Stepwise changes to a nanobody directed at a CHC2 zinc finger domain-containing protein

The target was a CHC2 zinc finger domain-containing protein from an uncultured Draconibacterium species, and the sequence used may represent a single domain. The site lay across a set of strands and their adjoining loops. The binder was a nanobody (VHH) of 114 residues, numbered sequentially along the chain rather than by an antibody scheme.

Target sequence: MNISEAKQIPIESYLSRIGINPDRRDNQKHWLWYCSPIRGEKTPSFKVDQRLNLWYDHGAGTGGSILDLVIAMNDTDITGAVKILSGENISRR

Starting nanobody: QVQLVETGGGLVQPGGSLRLSCTASGFTGDIFVMTWYRQAPGKQRELVAVIFANGSSINYTDSVRGRFTISRDNTKNMVYLQMNSLKPEDTAVYYCNVDSDDSWGQGTQVTVSS

Structure prediction before any mutation:
Amino acid sequence: MNISEAKQIPIESYLSRIGINPDRRDNQKHWLWYCSPIRGEKTPSFKVDQRLNLWYDHGAGTGGSILDLVIAMNDTDITGAVKILSGENISRR
Amino acid sequence: QVQLVETGGGLVQPGGSLRLSCTASGFTGDIFVMTWYRQAPGKQRELVAVIFANGSSINYTDSVRGRFTISRDNTKNMVYLQMNSLKPEDTAVYYCNVDSDDSWGQGTQVTVSS
């Protein structure tokens, strides 16, 4: 799997695969709200734009693609993130 | 109701520059992401550039990388597209969008021709 292919993986699909589900979906249906998967919080402040396949963590003031999310969640680099998304055997984080 | 007004288009020679502007109004809450799209005759609307509320994580499509620069003014809810080294292939109607809303403006025509 290359970087271009990895970017096509929906953020919701990845988070669901690892047991993380949204707290709510807004009325426009293309926004999902989560408790941040990159930091501890009890109030959802992490948004996923399903149309753009981008996320933004309002509590952290940062956002990005699915690759940026996997890098942040797993303390890895771009190569490690692609391997995680492809399901290849890599050190767990 | 979200309203989007694009301006700054025009006729320009290859190698020239234009700066597009978009004003967004009628939205509720903070705008998290702003985008530019374009639609050439007979083609589907395509993503050109993305900018986040914090001004970071800017993504450009490969066809415009290094030539177009997106920026935003959060105090005025405006987004800009600086287009340099324009090519005939950049000829299109350019549209802005905020937070992937279903509302669209009329767009602004950019024509690059000898």
């Amino acid at each position: 799997m290359n970087i271009s292919e990895a970017k096509q993986i929906p953020i919701e699909s990845y988070l669901s695969r690892i047991g993380i589900n949204p707290d709510r979906r807004d009325n426009q249906k293309h926004w999902l709200w989560y408790c941040s998967p990159i930091r501890g919080e009890k109030t959802p402040s992490f948004k996923v734009d399903q149309r753009l396949n981008l996320w933004y963590d309002h509590g952290a003031g940062t956002g990005g693609s699915i690759l940026d999310l996997v890098i942040a969640m797993n303390d890895t680099d771009i190569t490690g993130a692609v391997k995680i998304l492809s399901g290849e055997n890599i050190s767990r984080r | 109701q979200v309203q989007l007004v694009e301006t700054g288009g025009g006729l320009v020679q290859p190698g020239g520059s234009l700066r597009l502007s978009c004003t967004a109004s009628g939205f509720t809450g903070d705008i998290f992401v702003m985008t530019w799209y374009r639609q050439a005759p007979g083609k589907q609307r395509e993503l050109v550039a993305v900018i986040f509320a914090n001004g970071s994580s800017i993504n450009y499509t490969d066809s415009v990388r290094g030539r177009f620069t997106i920026s935003r003014d959060n105090t005025k809810n405006m987004v800009y597209l600086q287009m340099n080294s324009l090519k005939p292939e950049d000829t299109a109607v350019y549209y802005c969008n905020v937070d992937s809303d279903d509302s669209w403006g009329q767009g602004t025509q950019v024509t690059v021709s000898s």

All structures and effects described here were computed by comparing predicted interfaces, and none was measured. Each design was built from, and compared with, the best one so far, termed the working design. All changes were made in the nanobody.

(1) The change p.Phe32Arg replaced a CDR1 ring that lay against target Trp31 and Tyr56. As a result, much of the predicted affinity was lost, and the starting nanobody remained the working design. The variant could not be placed reliably on the target. A long, positively charged side chain may be poorly suited to this aromatic patch, which adjoins target Lys47.

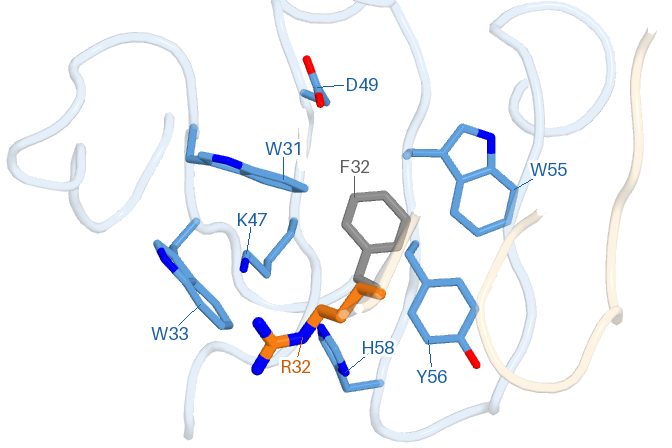
Close-up of p.Phe32Arg overlaid on the earlier pose, near target Trp31, Lys47 and Tyr56, with the old side chain gray, the new one orange and target residues blue. Dashes in these pictures mark polar contacts in a single prediction; some don't hold up in repeat predictions, and the text doesn't count them.

(2) In p.Phe32Val + p.Asn54Leu, the same ring was removed along with a CDR2 amide that hydrogen-bonded to the backbone of target Gly61. With both applied, contact with the target was expected to weaken greatly, and the pair was discarded. No dependable binding arrangement emerged. Leucine cannot form the side-chain hydrogen bond, but the effects of the two changes could not be separated.

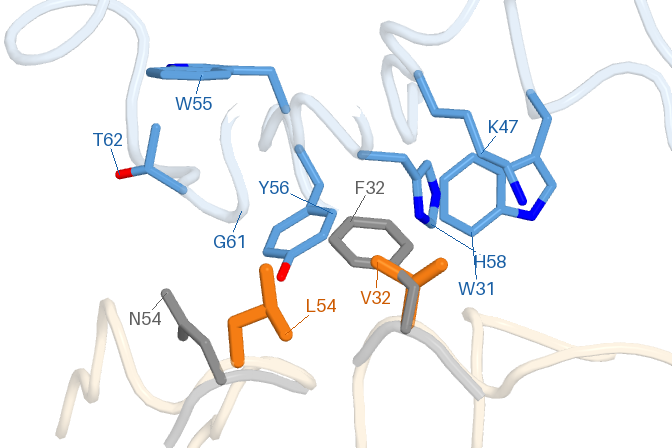
Close-up of p.Phe32Val + p.Asn54Leu overlaid on the earlier pose, near target Trp31, Tyr56 and Gly61.

(3) The change p.Phe52Leu shortened a CDR2 side chain that rested on target Leu54, Tyr56, Gly63 and Gly64. According to the structural model, it increased binding, and this became the working design. The leucine kept only Tyr56 and Gly63, but binder Ala53 and Asn54 now reached Tyr56, and binder Asp99 gained a salt bridge with target Lys47. The smaller hydrophobic group probably let the surrounding loops settle closer.

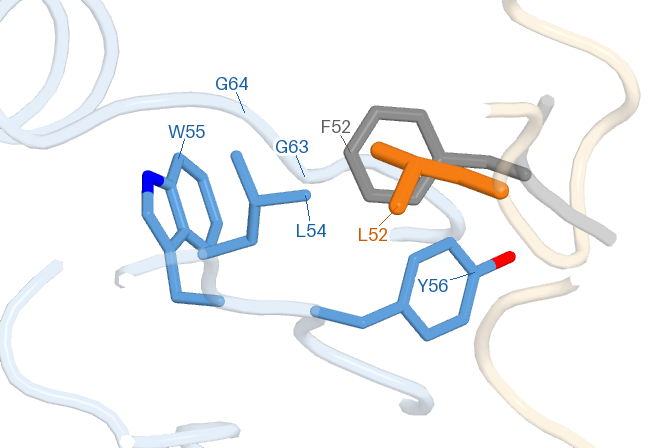
Close-up of p.Phe52Leu with target Leu54, Tyr56, Gly63 and Gly64.

(4) The change p.Ala53Tyr enlarged a CDR2 residue that touched target Tyr56. Set against the working design, the variant was essentially indistinguishable in predicted binding and was not adopted. The tyrosine kept the Tyr56 contact and extended to target His58. There appeared to be room for a ring here, although the added contact brought no clear benefit.

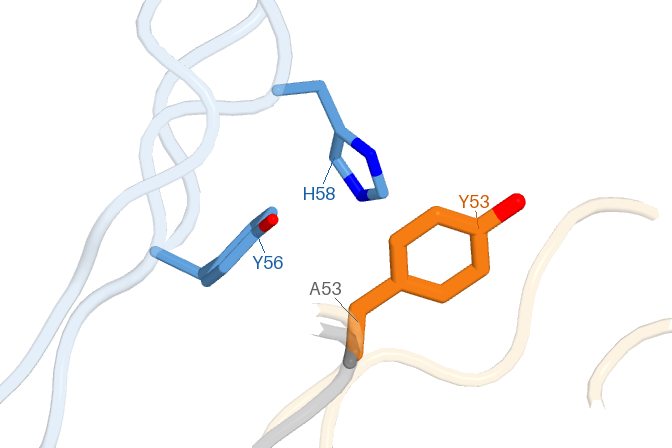
Close-up of p.Ala53Tyr with target Tyr56 and His58.

(5) The pair p.Asn54Ser + p.Ser100Gly altered two loops. Binder Asn54 had touched target Tyr56 and Gly61 and bonded to the Gly61 backbone, while Ser100 in CDR3 had hydrogen-bonded to target Asp49 and, through its backbone, to Arg51. The pair was predicted to hurt binding severely and was dropped. The position of the nanobody became uncertain. Polar anchors may have been weakened in both loops, though neither change could be blamed individually.

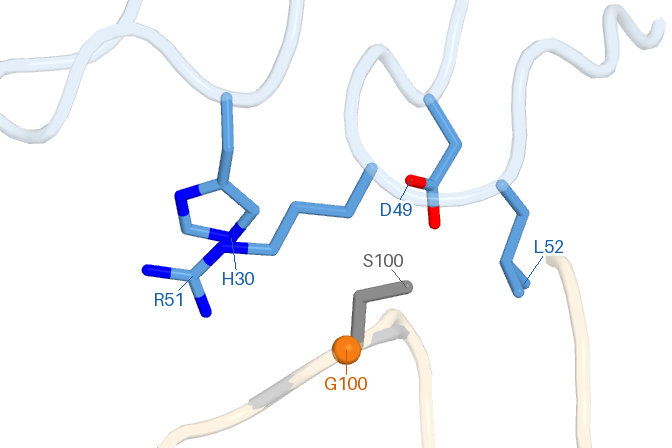
Close-up of p.Ser100Gly overlaid on the earlier pose, near target Asp49 and Arg51.

(6) The change p.Asn54Gly removed the binder side chain that met target Tyr56 and Gly61. As a result, predicted affinity was lost, and the working design was kept. The glycine made no consistent contact. Binder Leu52 gained contact with target Leu54, but binder Ile58 lost its own, and the backbone bond from binder Asp99 to target Trp31 disappeared. The asparagine may therefore help position the nanobody well beyond its own loop.

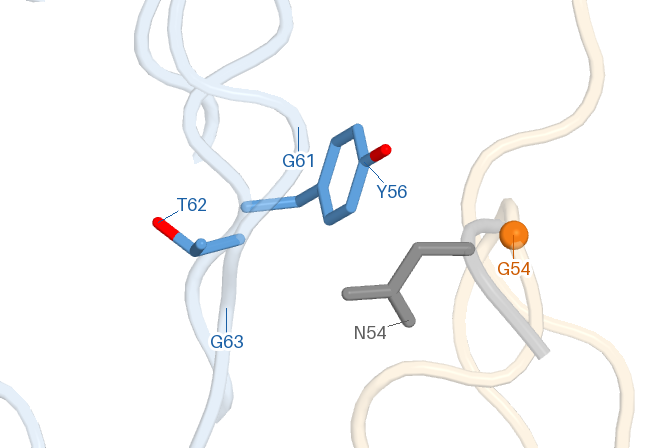
Close-up of p.Asn54Gly with target Tyr56 and Gly61.

(7) The change p.Ser100Tyr put a large ring in place of the CDR3 serine bonded to target Asp49 and Arg51. Contact with the target was expected to weaken sharply, so the serine was retained. The model gave no trustworthy complex. Tyrosine also carries a hydroxyl, but probably holds it too far from the backbone to reach Asp49 without crowding the site.

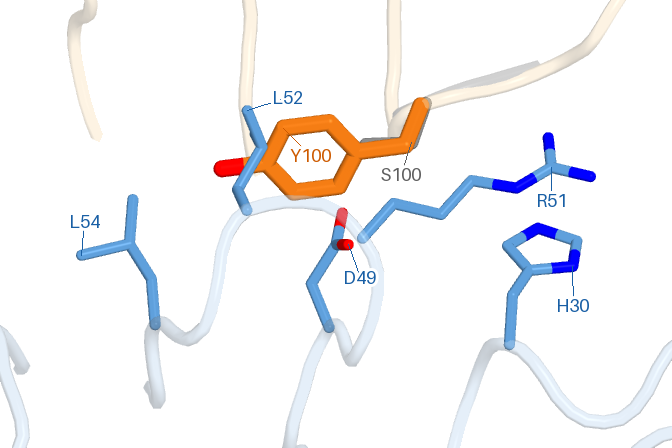
Close-up of p.Ser100Tyr overlaid on the earlier pose, near target Asp49 and Arg51.

(8) The change p.Asn54His exchanged the amide bonded to target Gly61 for a polar ring. According to the model, it decreased binding, and it was not kept. The histidine lay against target Tyr56 and hydrogen-bonded to it, leaving Gly61. Binder Leu52 shifted from Tyr56 to target Leu54 and Gly64, binder Ile58 lost target Leu54, and the salt bridge from binder Asp99 to target Lys47 broke. A hydrogen bond to a different partner apparently could not hold the same arrangement.

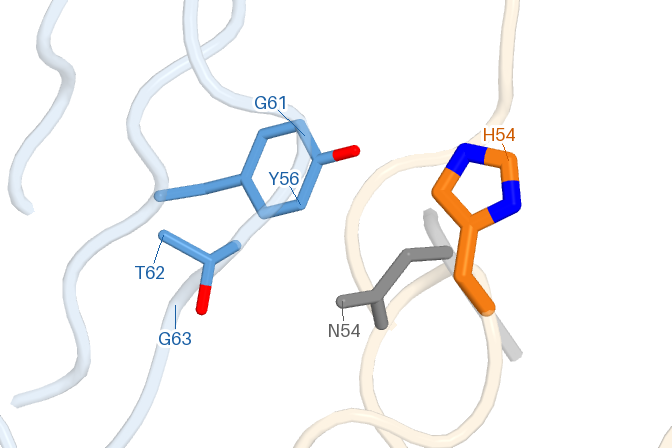
Close-up of p.Asn54His with target Tyr56 and Gly61.

(9) The change p.Asp99Ser removed a CDR3 carboxylate. The aspartate had formed a salt bridge with target Lys47 and had met Trp31 through both packing and a backbone hydrogen bond. Against the working design, the variant was computed to bind less well and was set aside. Serine kept only the packing on Trp31. Binder Ser100 also stopped lying against target Arg51, and binder Asp102 lost its salt bridge to that arginine, suggesting that Asp99 steadied the rest of CDR3.

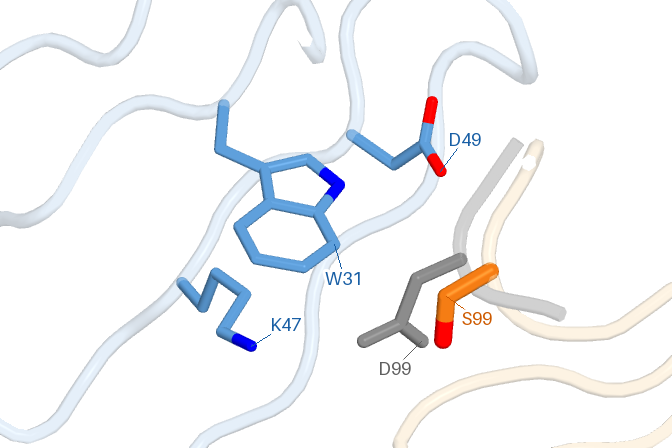
Close-up of p.Asp99Ser with target Trp31, Lys47 and Asp49.

(10) The change p.Asn54Tyr introduced a bulky aromatic group where the binder met target Tyr56 and the Gly61 backbone. It was predicted to hurt binding severely, and asparagine stayed. The variant had no well-defined placement. Together with the glycine and histidine results, this suggested that the position needs a compact amide with the reach to bond to the target backbone.

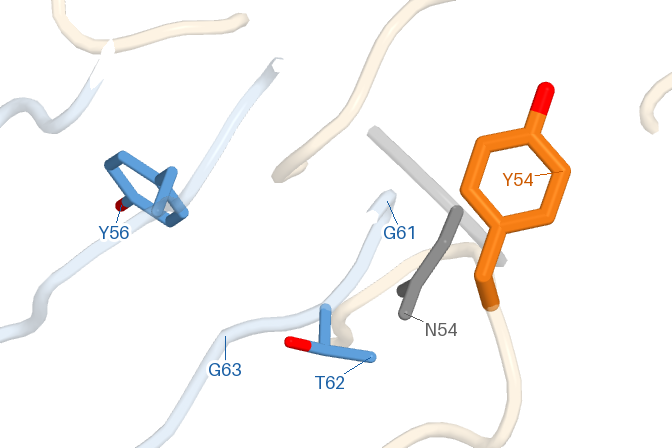
Close-up of p.Asn54Tyr with target Tyr56 and Gly61.

(11) The change p.Phe32Asn replaced the CDR1 ring, which in the working design rested on target Lys47 and Tyr56. As a result, predicted affinity declined, and the change was rejected. Asparagine still touched Lys47 and gained a hydrogen bond to target His58, but no longer met Tyr56. The new bond apparently did not make up for the lost aromatic packing.

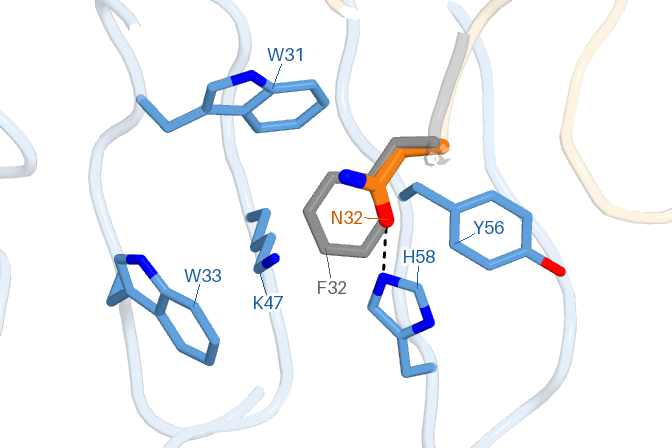
Close-up of p.Phe32Asn with target Trp31, Lys47, Tyr56 and His58.

(12) The change p.Asp99Ile placed a branched hydrophobic residue where the binder aspartate engaged target Trp31 and Lys47. Contact with the target was expected to weaken markedly, and the working design stood. No reliable complex was obtained. Isoleucine cannot pair with the lysine, and its branching may also disturb the backbone next to Trp31.

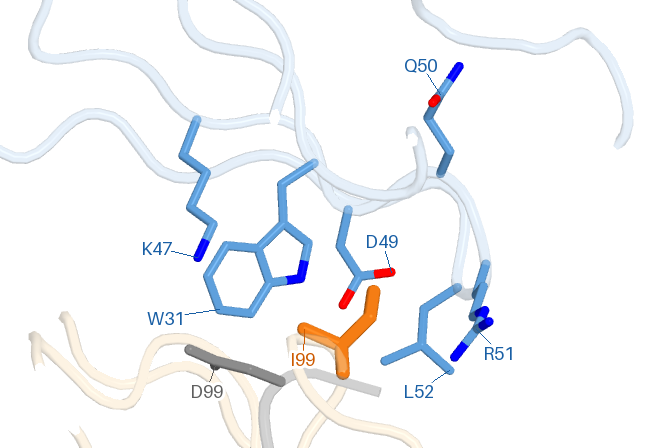
Close-up of p.Asp99Ile overlaid on the earlier pose, near target Trp31, Lys47 and Asp49.

(13) The change p.Thr35Val swapped a hydroxyl for a methyl group at a CDR1 residue that only grazed target Leu52. According to the model, it left binding essentially unaffected, and threonine was kept. Valine made the same marginal contact, as might be expected for a residue of similar shape at the edge of the interface.

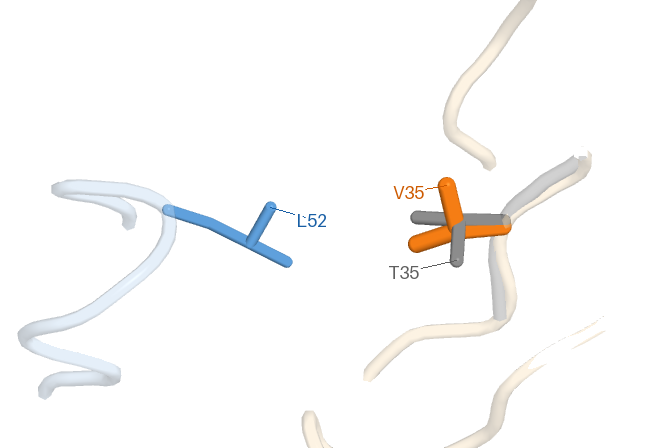
Close-up of p.Thr35Val with target Leu52.

(14) The change p.Asp99Asn preserved the shape of the binder residue facing target Trp31 and Lys47 while removing its charge. Compared with the working design, the variant was far inferior in predicted binding and was discarded. It could not be positioned with confidence. This pointed to the negative charge as important, although the contacts did not explain why asparagine fared worse than serine.

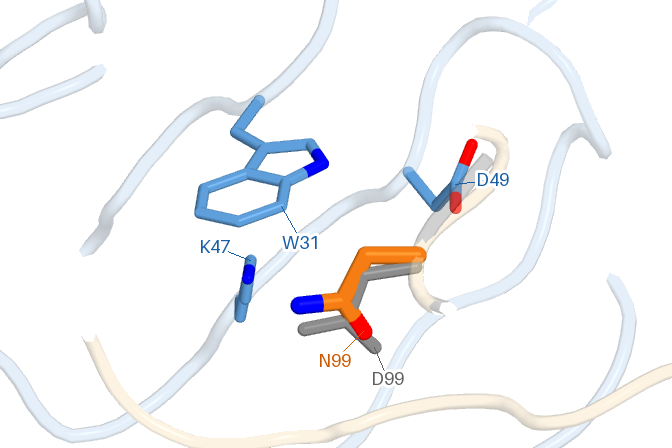
Close-up of p.Asp99Asn overlaid on the earlier pose, near target Trp31 and Lys47.

(15) The change p.Asp99Pro constrained the CDR3 backbone at the residue that bonded to target Trp31 and paired with Lys47. It was predicted to hurt binding greatly, and aspartate again remained. The modelled binding arrangement was unreliable. Proline lacks both the charge and a backbone amide hydrogen, and its ring may also have distorted the loop.

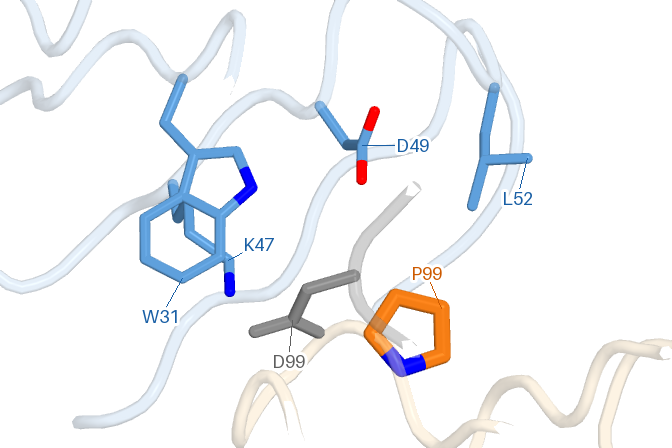
Close-up of p.Asp99Pro with target Trp31 and Lys47.

(16) The change p.Phe32Ser put a small hydroxyl-bearing residue in place of the ring on target Lys47 and Tyr56. As a result, predicted affinity was gained, and the variant became the working design. Serine touched target Trp31, Lys47 and Tyr56 and hydrogen-bonded to both Lys47 and His58, while binder Val33 came to rest on Trp31. Polarity alone seemed insufficient, given the arginine and asparagine results. The small size of serine probably allowed CDR1 to approach closely enough for these contacts.

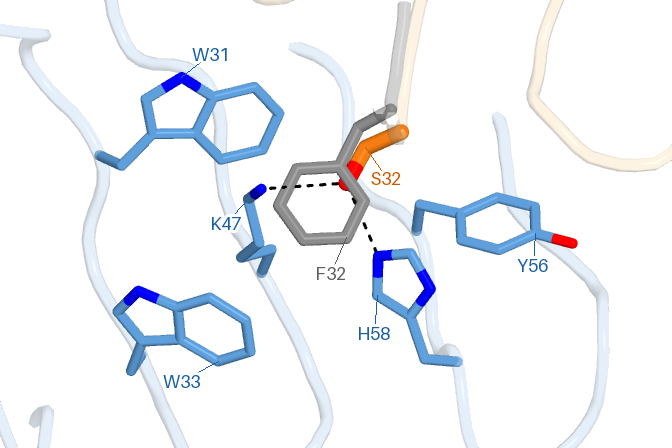
Close-up of p.Phe32Ser with target Trp31, Lys47, Tyr56 and His58.

(17) The pair p.Ala53Tyr + p.Ser56Arg altered CDR2, where the alanine touched target Tyr56 and the serine had no persistent contact. With both applied, contact with the target was expected to strengthen, and both were carried forward. Binder Tyr53 lay against target Tyr56 and His58, while binder Arg56 bonded to the backbone of target Gly63 and formed a salt bridge with Asp68 in a helix. Binder Ser32 lost its contact with Tyr56, and binder Asn54 lost its packing on Gly61 but kept the hydrogen bond. The arginine was the likelier source of the gain, since the tyrosine alone had been neutral. That comparison preceded p.Phe32Ser, however, and the arginine was never tested alone.

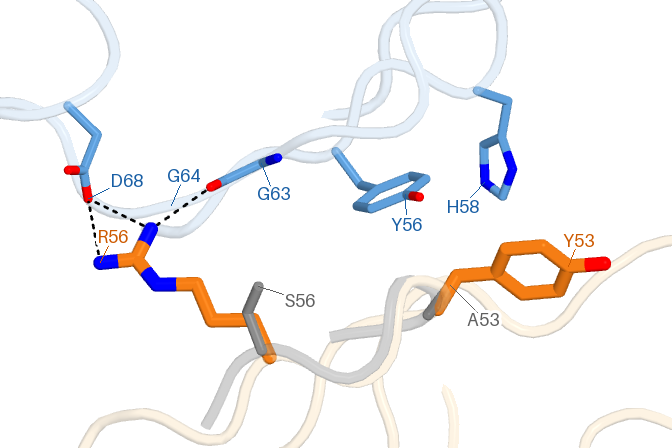
Close-up of p.Ala53Tyr + p.Ser56Arg with target Tyr56, His58, Gly63 and Asp68.

(18) The change p.Asn59Gly removed a CDR2 side chain that only brushed target Leu54. According to the model, it greatly decreased binding, and it was not adopted. The variant had no dependable placement. So slight a contact did not explain the result, although glycine may have loosened the backbone supporting CDR2.

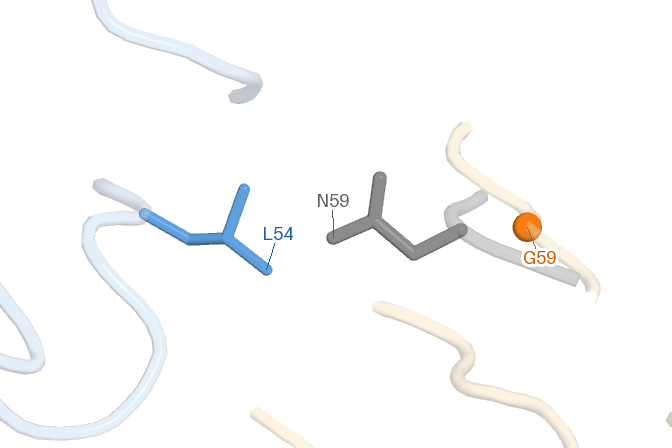
Close-up of p.Asn59Gly overlaid on the earlier pose, near target Leu54.

(19) In p.Tyr53Glu + p.Asp101Ser, the CDR2 ring on target Tyr56 and His58 was replaced together with a CDR3 aspartate that made only glancing contact with target Arg51. Against the working design, the variant was inferior in predicted binding and was not kept. Glutamate still touched Tyr56 and hydrogen-bonded to His58, while the serine remained marginal to Arg51. Reduced ring packing or the loss of a negative charge near Arg51 could have been responsible, and the two were not separated.

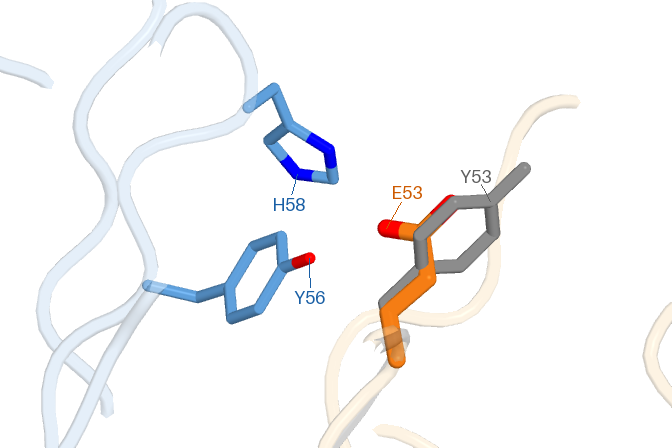
Close-up of p.Tyr53Glu with target Tyr56 and His58.

The best design overall was design 17, carrying p.Phe32Ser + p.Phe52Leu + p.Ala53Tyr + p.Ser56Arg. Its interface was modelled with confidence, and its predicted binding was far better than that of the starting nanobody.

Final nanobody: QVQLVETGGGLVQPGGSLRLSCTASGFTGDISVMTWYRQAPGKQRELVAVILYNGRSINYTDSVRGRFTISRDNTKNMVYLQMNSLKPEDTAVYYCNVDSDDSWGQGTQVTVSS

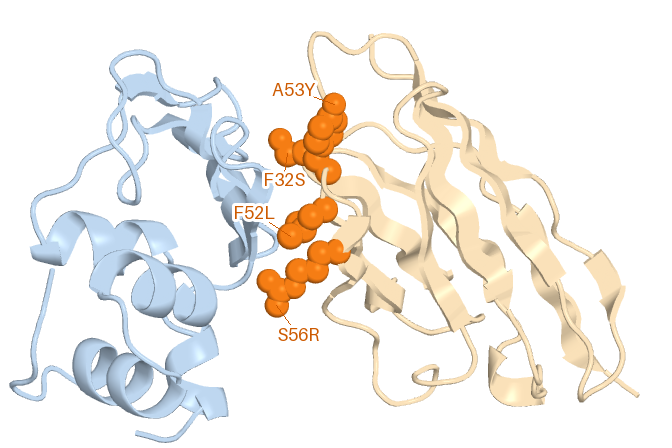
The whole final complex, with the target pale blue, the binder pale orange and the side chains that differ from the start shown as orange spheres.

Taken together, the predictions favored a binder that held the target's aromatic residues, Trp31 and Tyr56, with closely fitted contacts and polar anchors. In CDR3, these anchors were Asp99, bridging to target Lys47 and bonding through its backbone to Trp31, and Ser100, bonding to target Asp49 and Arg51, with binder Asp102 also pairing with Arg51. In CDR1, a small hydroxyl at position 32 suited target Lys47 and His58 and let binder Val33 rest on Trp31.

In CDR2, the predictions favored leucine over phenylalanine at position 52 and the compact amide of Asn54 against the target Gly61 backbone. They also favored Arg56 reaching to target Asp68, at least alongside Tyr53, while binder Val50 and Ile58 covered target Leu54. Position 53 tolerated a ring, and position 35 accepted valine. The changes to avoid were arginine or asparagine at 32, glycine or a ring at 54, a bulky residue at 100, loss of the negative charge at 99, and glycine at 59 despite that position's slight contact with the target.